Mutations in a nanobody designed against a seed plant ubiquitin-related modifier 1 homolog

Target, ubiquitin-related modifier 1 homolog (Spermatophyta): MHLTLEFGGGLELLCQSTKIHSVDVKPKPGEDKLTMRDLLVWVESNLIKERPEMFMKGDSVRPGVLVLINDCDWELCGSLDTELEEKDNVVFISTLHGG

Starting nanobody (VHH): QVQLVESGGGSVQAGGSLRLSCAASGSTDNIRMMGWYRQAPGKQRELVAAIIHYDYPHYADFVKGRFTISRDNAKNTVYLQMNSLKPEDTAVYYCKAETVDEYDPDIVTNYWGQGTQVTVSS

Structure prediction before any mutation:
Amino acid sequence: MHLTLEFGGGLELLCQSTKIHSVDVKPKPGEDKLTMRDLLVWVESNLIKERPEMFMKGDSVRPGVLVLINDCDWELCGSLDTELEEKDNVVFISTLHGG
Amino acid sequence: QVQLVESGGGSVQAGGSLRLSCAASGSTDNIRMMGWYRQAPGKQRELVAAIIHYDYPHYADFVKGRFTISRDNAKNTVYLQMNSLKPEDTAVYYCKAETVDEYDPDIVTNYWGQGTQVTVSS
């Protein structure tokens, strides 16, 4: 499944300062659906090169990370259980200021 | 608590302009994000524009340079300047604010306004 992933608000620093990623993420064997839960596991393993605790808390993103799926706030779409589709655009923006 | 009051909605012909305002009041010191969402009948509420950390704007792709978000920090007010309006921009526009707890950055609270109607006729 081909996706575009965008990182902002400083999260791109965890991914070697690359803001936009064109990726091919495969569903689990025997499944034809990819969820945000599956995507987050893949992102942590494949894109996050340092300090994963700045992006993840438990099995989800930190609460201060804004997640948009095709410009829809994921909290309005099913959060971790949201099913992704081919060519979806997923945006992660930290709203946590190093204050 | 934060209270949000939207204004500036109305009816306009295609190609026209409107400026939405959202004034925040109450405990506004820990607002980290303010933004505009819209919902057309039968559709999901979608992000239009947000301003993060007082000065970092993010726009939905459908905006394509037609809208500009700005914030007056002294008034705790966010604006959405909407130019070149199209009939498909017809929706209820909602203001959103997110606050973060002073001591625990993982405690986030969301506030929504009542919405203001924007109607664009052809």

The site combined target strand residues, including Leu68 and Ile93, with the Thr95-containing tail, a basic patch at Lys57 and Arg62 beside Pro63, and an acidic loop bearing Asp71 and Asp73. Initially, binder CDR2 lay against Ile93 and the tail, CDR3 reached the basic patch, and framework residues met the acidic loop. Numbering is sequential along each chain, not by an antibody scheme.

All structures and binding effects came from computation rather than measurement. Each round mutated the binder and was compared with the parent sequence, the best design up to that point.

Round 1. Mutating Arg32 to Tyr in CDR1 diminished predicted affinity relative to the parent sequence. The arginine had only grazed target Thr95 and Leu96. The variant could not be placed reliably on the target, so contacts offered no explanation.

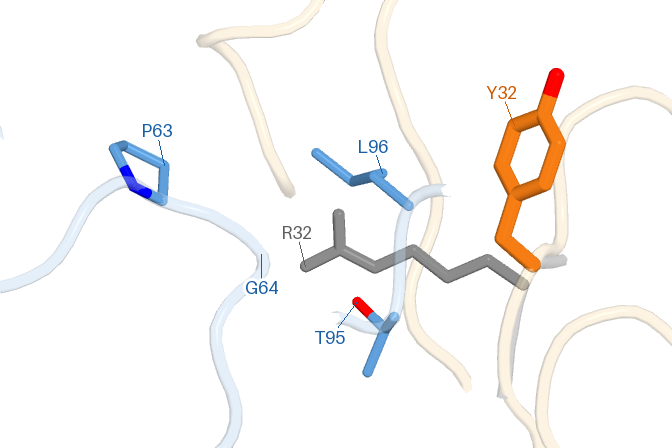
Arg32 to Tyr near target Thr95 and Leu96, with the old side chain gray, the new one orange and target residues blue. Here and below, any dashes link polar atoms that lie close in one sampled model; the description keeps to bonds found in a majority of the models.

Round 2. Computationally, the binder carrying Arg32 to Asn bound more favorably than the parent sequence. Asparagine rested against target Thr95, which arginine had hardly reached, although binder His53 lost contact with target Leu96. A compact polar side chain may have fitted beside the tail better than a long or aromatic one. Asn32 was carried forward.

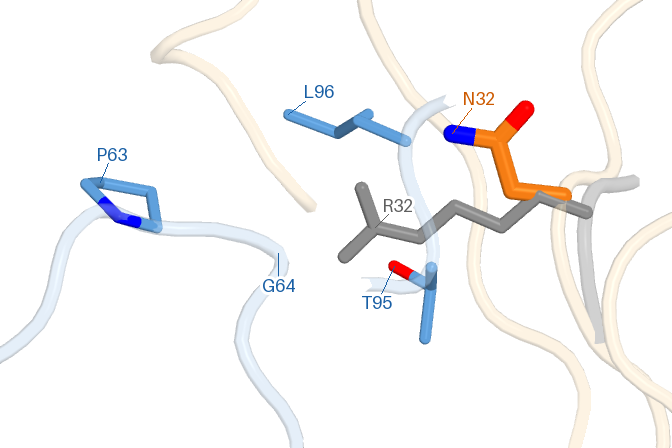
Arg32 to Asn near target Thr95 and Leu96.

Round 3. Val108 to Ser, in CDR3, probably gave a worse binder, according to the prediction. Valine had lain against target Pro63, a nonpolar ring that a small hydroxyl side chain would cover poorly. That reason remained tentative, as the variant had no dependable pose.

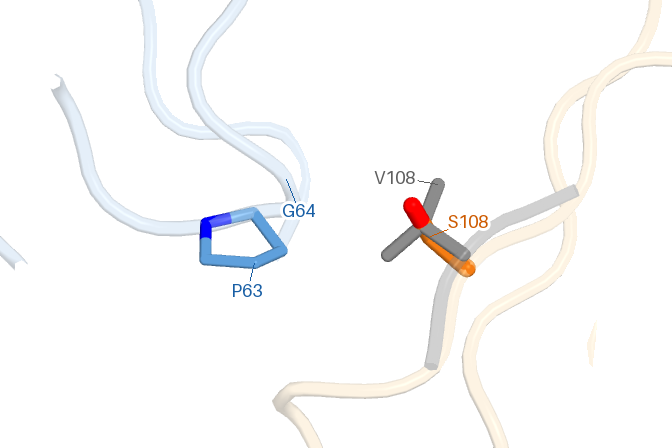
Val108 to Ser near target Pro63 and Gly64.

Round 4. For the variant with Glu98 to Gln and Pro105 to Asp, both in CDR3, binding was expected to be stronger than the parent sequence's. Glutamine kept the hydrogen bond to target Thr95, without glutamate's charge or close packing. Asp105 formed a salt bridge with target Arg62, which proline had merely brushed. Charge pairing plausibly helped, but neither mutation was tested alone. Both were kept.

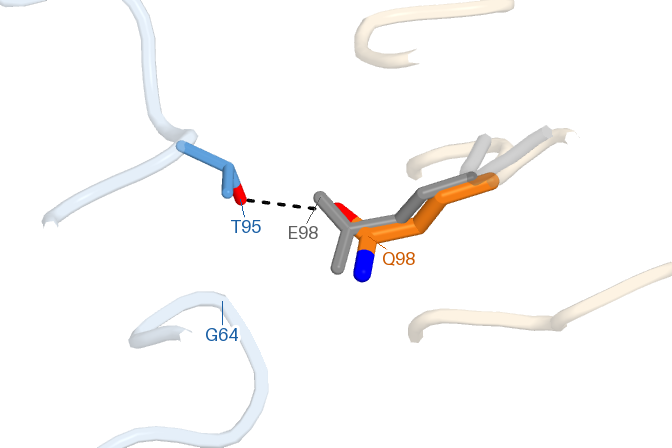
Glu98 to Gln near target Gly64 and Thr95.

Round 5. The predicted effect of Asp106 to Tyr with Val108 to Arg was unfavorable for binding. Tyrosine still lay against target Lys57 and Pro63 but could not reproduce aspartate's salt bridges to Lys57 and Arg62, and binder Asp105 also lost its bridge. Arg108 stayed on target Pro63 and paired with Glu75, apparently without compensating.

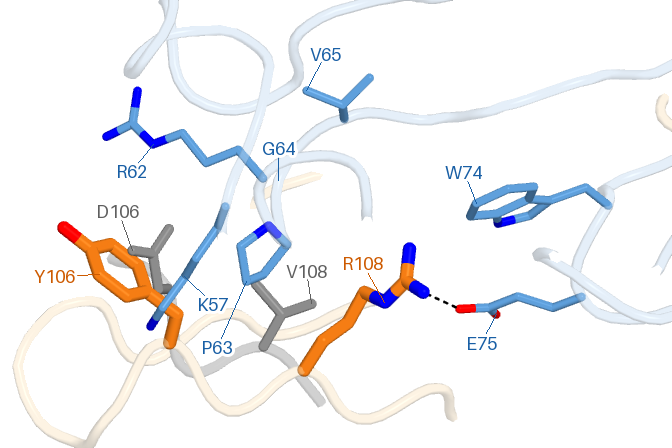
Asp106 to Tyr and Val108 to Arg near target Lys57, Arg62, Pro63 and Glu75.

Round 6. Introducing His53 to Ile and Asp106 to Gln was predicted to lower binding. In CDR2, histidine had contacted target Leu96 and His97 and hydrogen-bonded to the latter's backbone, whereas isoleucine only skimmed the tail. Neutral Gln106 hydrogen-bonded to target Lys57 in place of the salt bridges. Either loss could have been responsible.

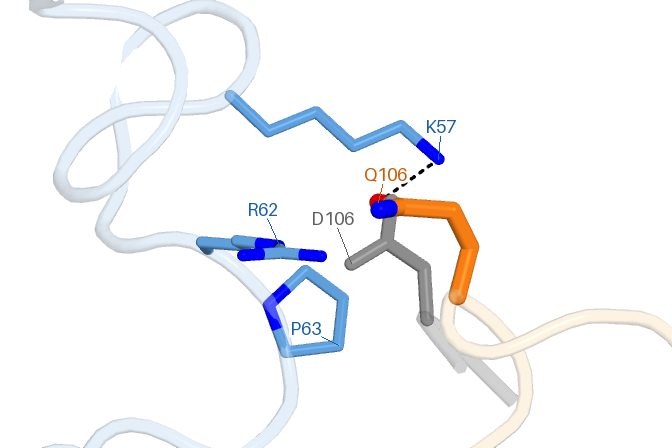
Asp106 to Gln near target Lys57, Arg62 and Pro63.

Round 7. With Ile52 to Gln and Asp105 to Met, modelled affinity fell below that of the parent sequence. Ile52, in CDR2, had spanned target Ile93 and Thr95. Glutamine kept Thr95 and hydrogen-bonded to the target's Ser94 backbone but left hydrophobic Ile93, while uncharged Met105 forfeited the bridge to target Arg62.

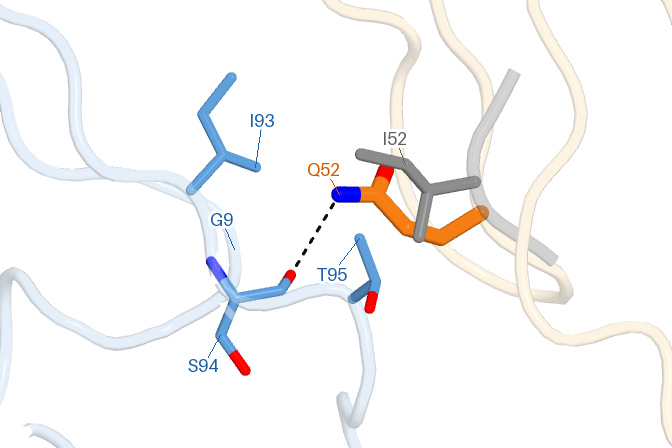
Ile52 to Gln near target Ile93, Ser94 and Thr95.

Round 8. The binder carrying Ile52 to Arg and Asp106 to Glu was computed to bind far less favorably than the parent sequence. Arginine gave up target Ile93 while gaining backbone hydrogen bonds to Gly9 and Ser94. Glu106 kept the bridge to target Lys57 but lost Arg62 and Pro63, suggesting that length mattered there as well as charge.

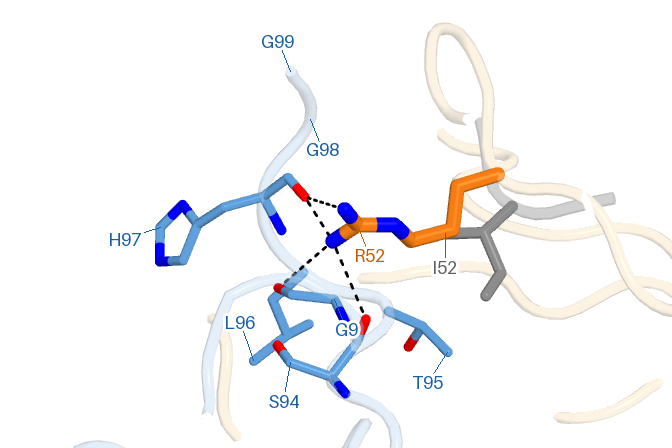
Ile52 to Arg near target Gly9, Ser94 and Thr95.

Round 9. Met33 to Leu with Gln98 to Asn gave what was predicted to be a better binder. In CDR1, leucine settled against target Thr95, where methionine had made no lasting contact, and the shorter Asn98 preserved the hydrogen bond to Thr95. Binder Tyr56 gained contact with target Gly8, while Asn32 lost a hydrogen bond to Thr95. Closer packing may have helped, though the mutations were not separated. Both entered the parent sequence.

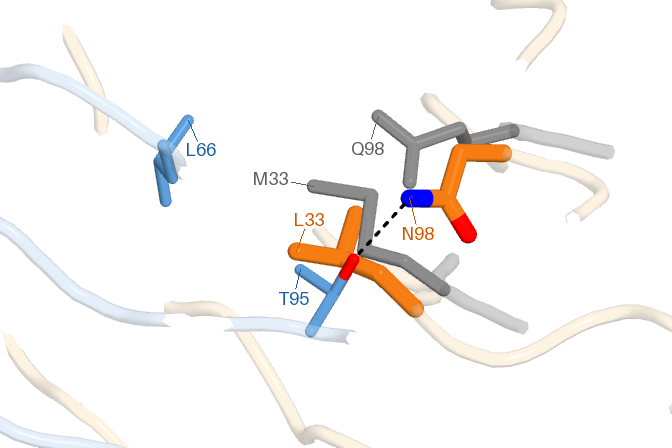
Gln98 to Asn and Met33 to Leu near target Leu66 and Thr95.

Round 10. For Asn32 to Ile with Val108 to Leu, binding was expected to be much weaker than the parent sequence's. Isoleucine touched target Thr95 but lacked the hydrogen bond asparagine had made to its backbone. Leu108 extended from target Pro63 to Gly64. Binder Leu33, Asn98 and Val100 all lost tail contacts, suggesting a wider disturbance.

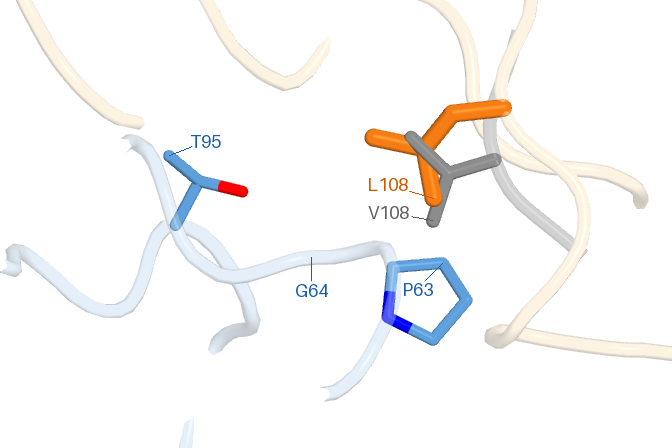
Val108 to Leu near target Pro63, Gly64 and Thr95.

Round 11. The computed effect of Ile52 to Ser with Asp106 to Trp was strongly unfavorable. No trustworthy pose emerged, leaving the cause uncertain. Serine offered little nonpolar surface for target Ile93, and bulky tryptophan had no charge for Lys57 and Arg62.

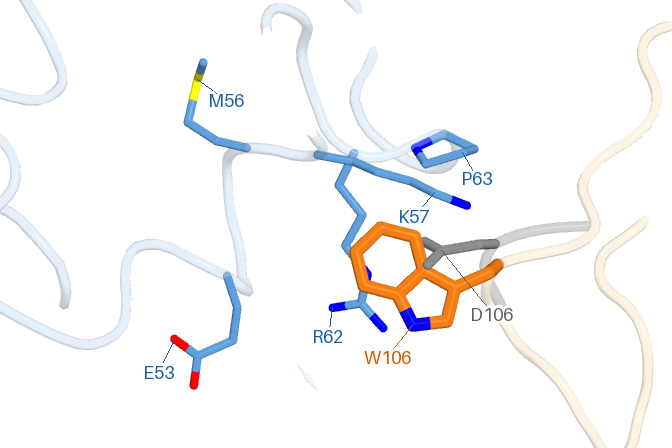
Asp106 to Trp near target Lys57, Arg62 and Pro63.

Round 12. Introducing Ile52 to Asn was predicted to lower binding sharply. Asparagine held no consistent target contact, where isoleucine had covered Ile93 and Thr95, and binder Tyr56 swapped its hydrogen bond from target Gly9 to Lys19. This single mutation gave the clearest indication that position 52 needed hydrophobic bulk.

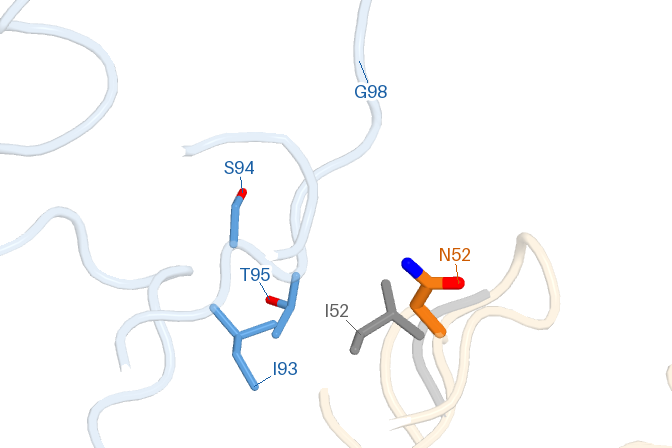
Ile52 to Asn near target Ile93, Ser94 and Thr95.

Round 13. Leu33 to Gln with Tyr56 to Leu greatly diminished predicted affinity. Glutamine still touched target Thr95. In CDR2, tyrosine had lain over target Gly8 and Gly9 and hydrogen-bonded to the Gly9 backbone, but leucine made no stable contact. Glycines leave backbone exposed, which may have suited a flat ring bearing a hydroxyl.

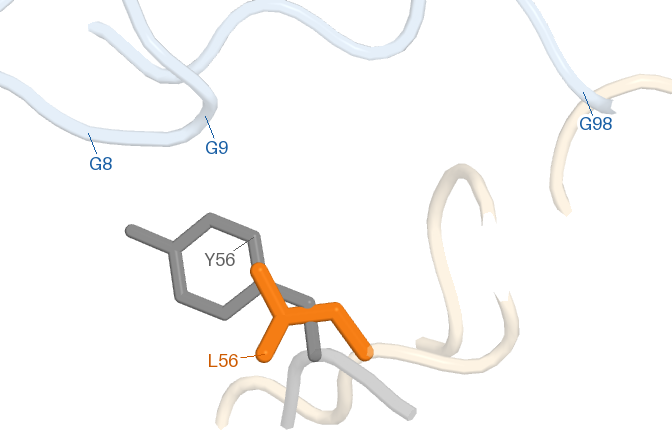
Tyr56 to Leu near target Gly8 and Gly9.

Round 14. Computationally, the binder carrying Val108 to Pro bound far less well than the parent sequence. Contact with target Pro63 survived, but binder Asn32 and Leu33 shifted from target Thr95 to Gly64 and Leu66, respectively. Proline's constrained backbone may have altered CDR3 and displaced the neighboring CDR1.

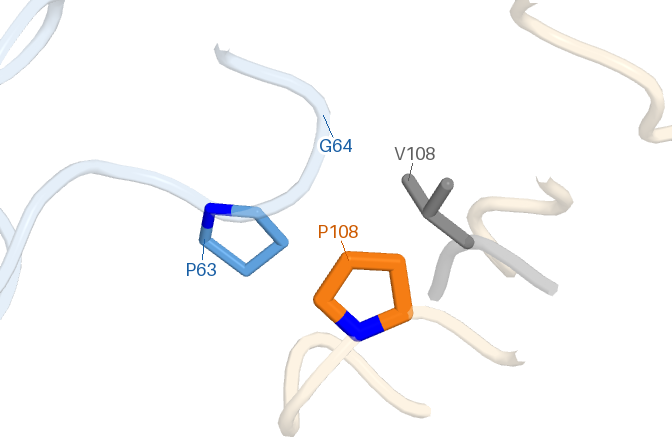
Val108 to Pro near target Pro63 and Gly64.

Round 15. Asp105 to Glu with Val108 to Ala gave a much worse binder in the prediction. Despite its unchanged charge, the longer glutamate lost the salt bridge and only grazed target Arg62. Alanine still met target Pro63, with less nonpolar surface to offer. Their separate effects were unresolved.

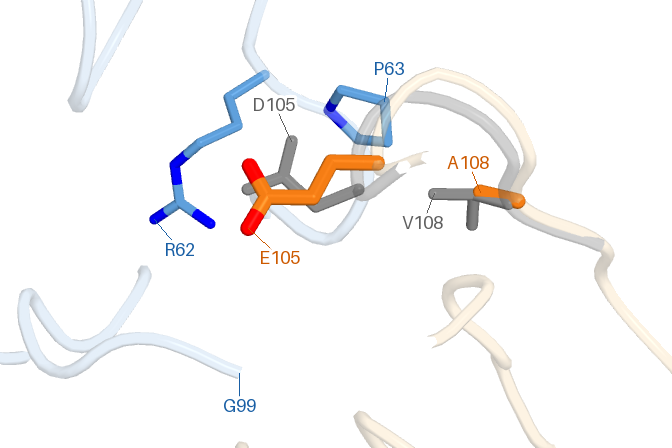
Asp105 to Glu and Val108 to Ala near target Arg62 and Pro63, with the old binder laid onto the new pose.

Round 16. For His58 to Arg with Asn98 to Arg, expected binding was weaker than the parent sequence's. Arg58, in CDR2, kept histidine's contact with target Ile93, added Val91 and formed a salt bridge with Glu6. Arg98, however, lost the hydrogen bond to target Thr95 and engaged nothing firmly, and binder Leu33 and Tyr56 lost contacts. Arginine may have been too large for position 98.

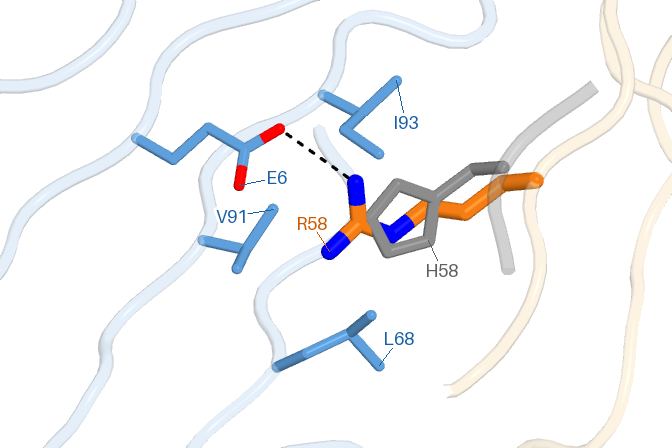
His58 to Arg near target Glu6, Val91 and Ile93.

Round 17. The modelled effect of Tyr56 to Phe with Val100 to Ile was unfavorable. Ile100, in CDR3, touched target Leu96 as valine had. Phenylalanine lost both the Gly9 hydrogen bond and the packing on the target glycines, suggesting that the hydroxyl had held the ring in place, although this mutation was not isolated.

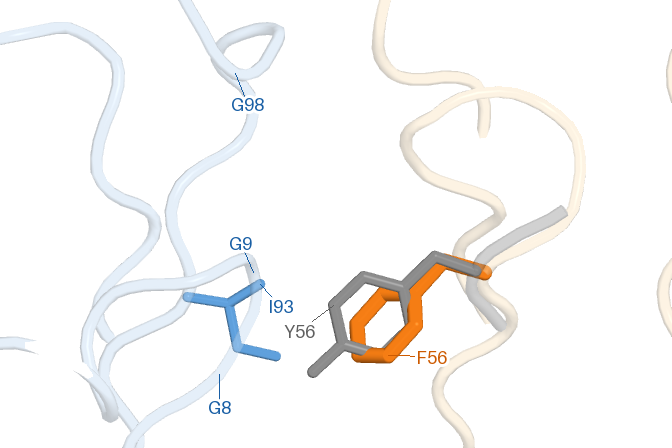
Tyr56 to Phe near target Gly8 and Gly9.

Round 18. Introducing Leu33 to Thr and Asp106 to Gly was predicted to lower binding substantially. The smaller threonine left target Thr95, as did binder Asn32 and Ile52. Glycine, lacking a side chain, gave up the salt bridges to target Lys57 and Arg62. Both regions of the interface thus appeared to loosen.

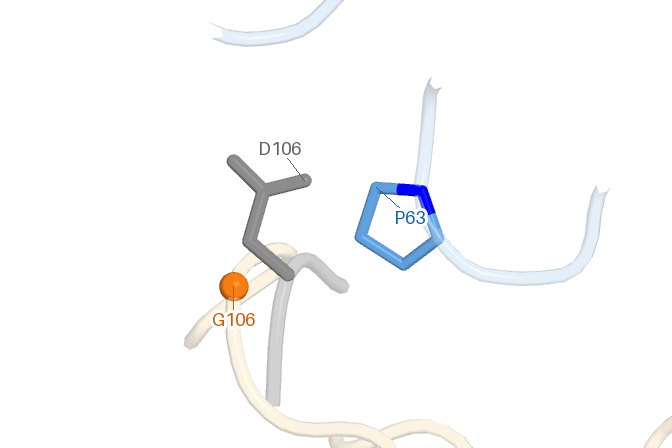
Asp106 to Gly near target Pro63, with the old binder laid onto the new pose.

The best design overall came from round 9 and carried Arg32 to Asn, Met33 to Leu, Glu98 to Asn and Pro105 to Asp. It was predicted to bind far better than the starting nanobody, with moderate confidence in the modelled interface.

Final nanobody: QVQLVESGGGSVQAGGSLRLSCAASGSTDNINLMGWYRQAPGKQRELVAAIIHYDYPHYADFVKGRFTISRDNAKNTVYLQMNSLKPEDTAVYYCKANTVDEYDDDIVTNYWGQGTQVTVSS

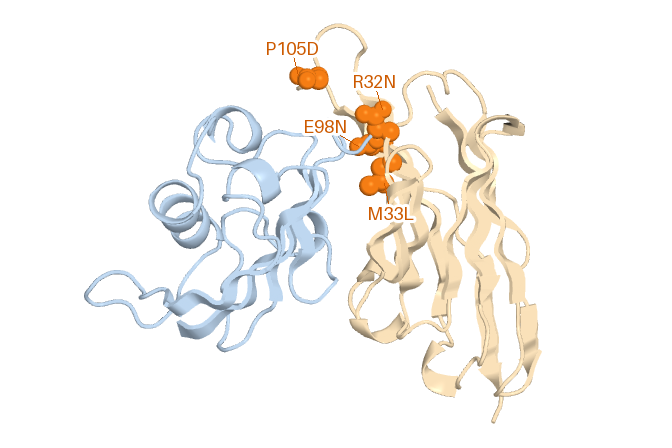
The whole final complex, with the target pale blue, the binder pale orange and side chains that differ from the start as orange spheres.

The predictions favored surrounding target Thr95 with compact amides at binder positions 32 and 98 and leucine at 33, while hydrophobic Ile52 covered target Ile93 and Thr95. They also favored Tyr56 against the target's Gly8 and Gly9, Val108 against Pro63, and short acidic side chains, Asp105 and Asp106, at the basic patch of Lys57 and Arg62. Support for positions 33, 56, 98, 105 and 106 came only from paired mutations. Binder Tyr37 and Lys96 at target Asp73, and Leu47 at target Leu68 and Asp71, also contributed contacts but were never varied.

The predictions argued against polar replacements for Ile52, any tested substitute for Val108, tyrosine at 32, removing the Tyr56 hydroxyl, and lengthening or neutralizing either aspartate. Variants that gained a salt bridge or hydrogen bond while giving up these established contacts were still predicted to bind less well.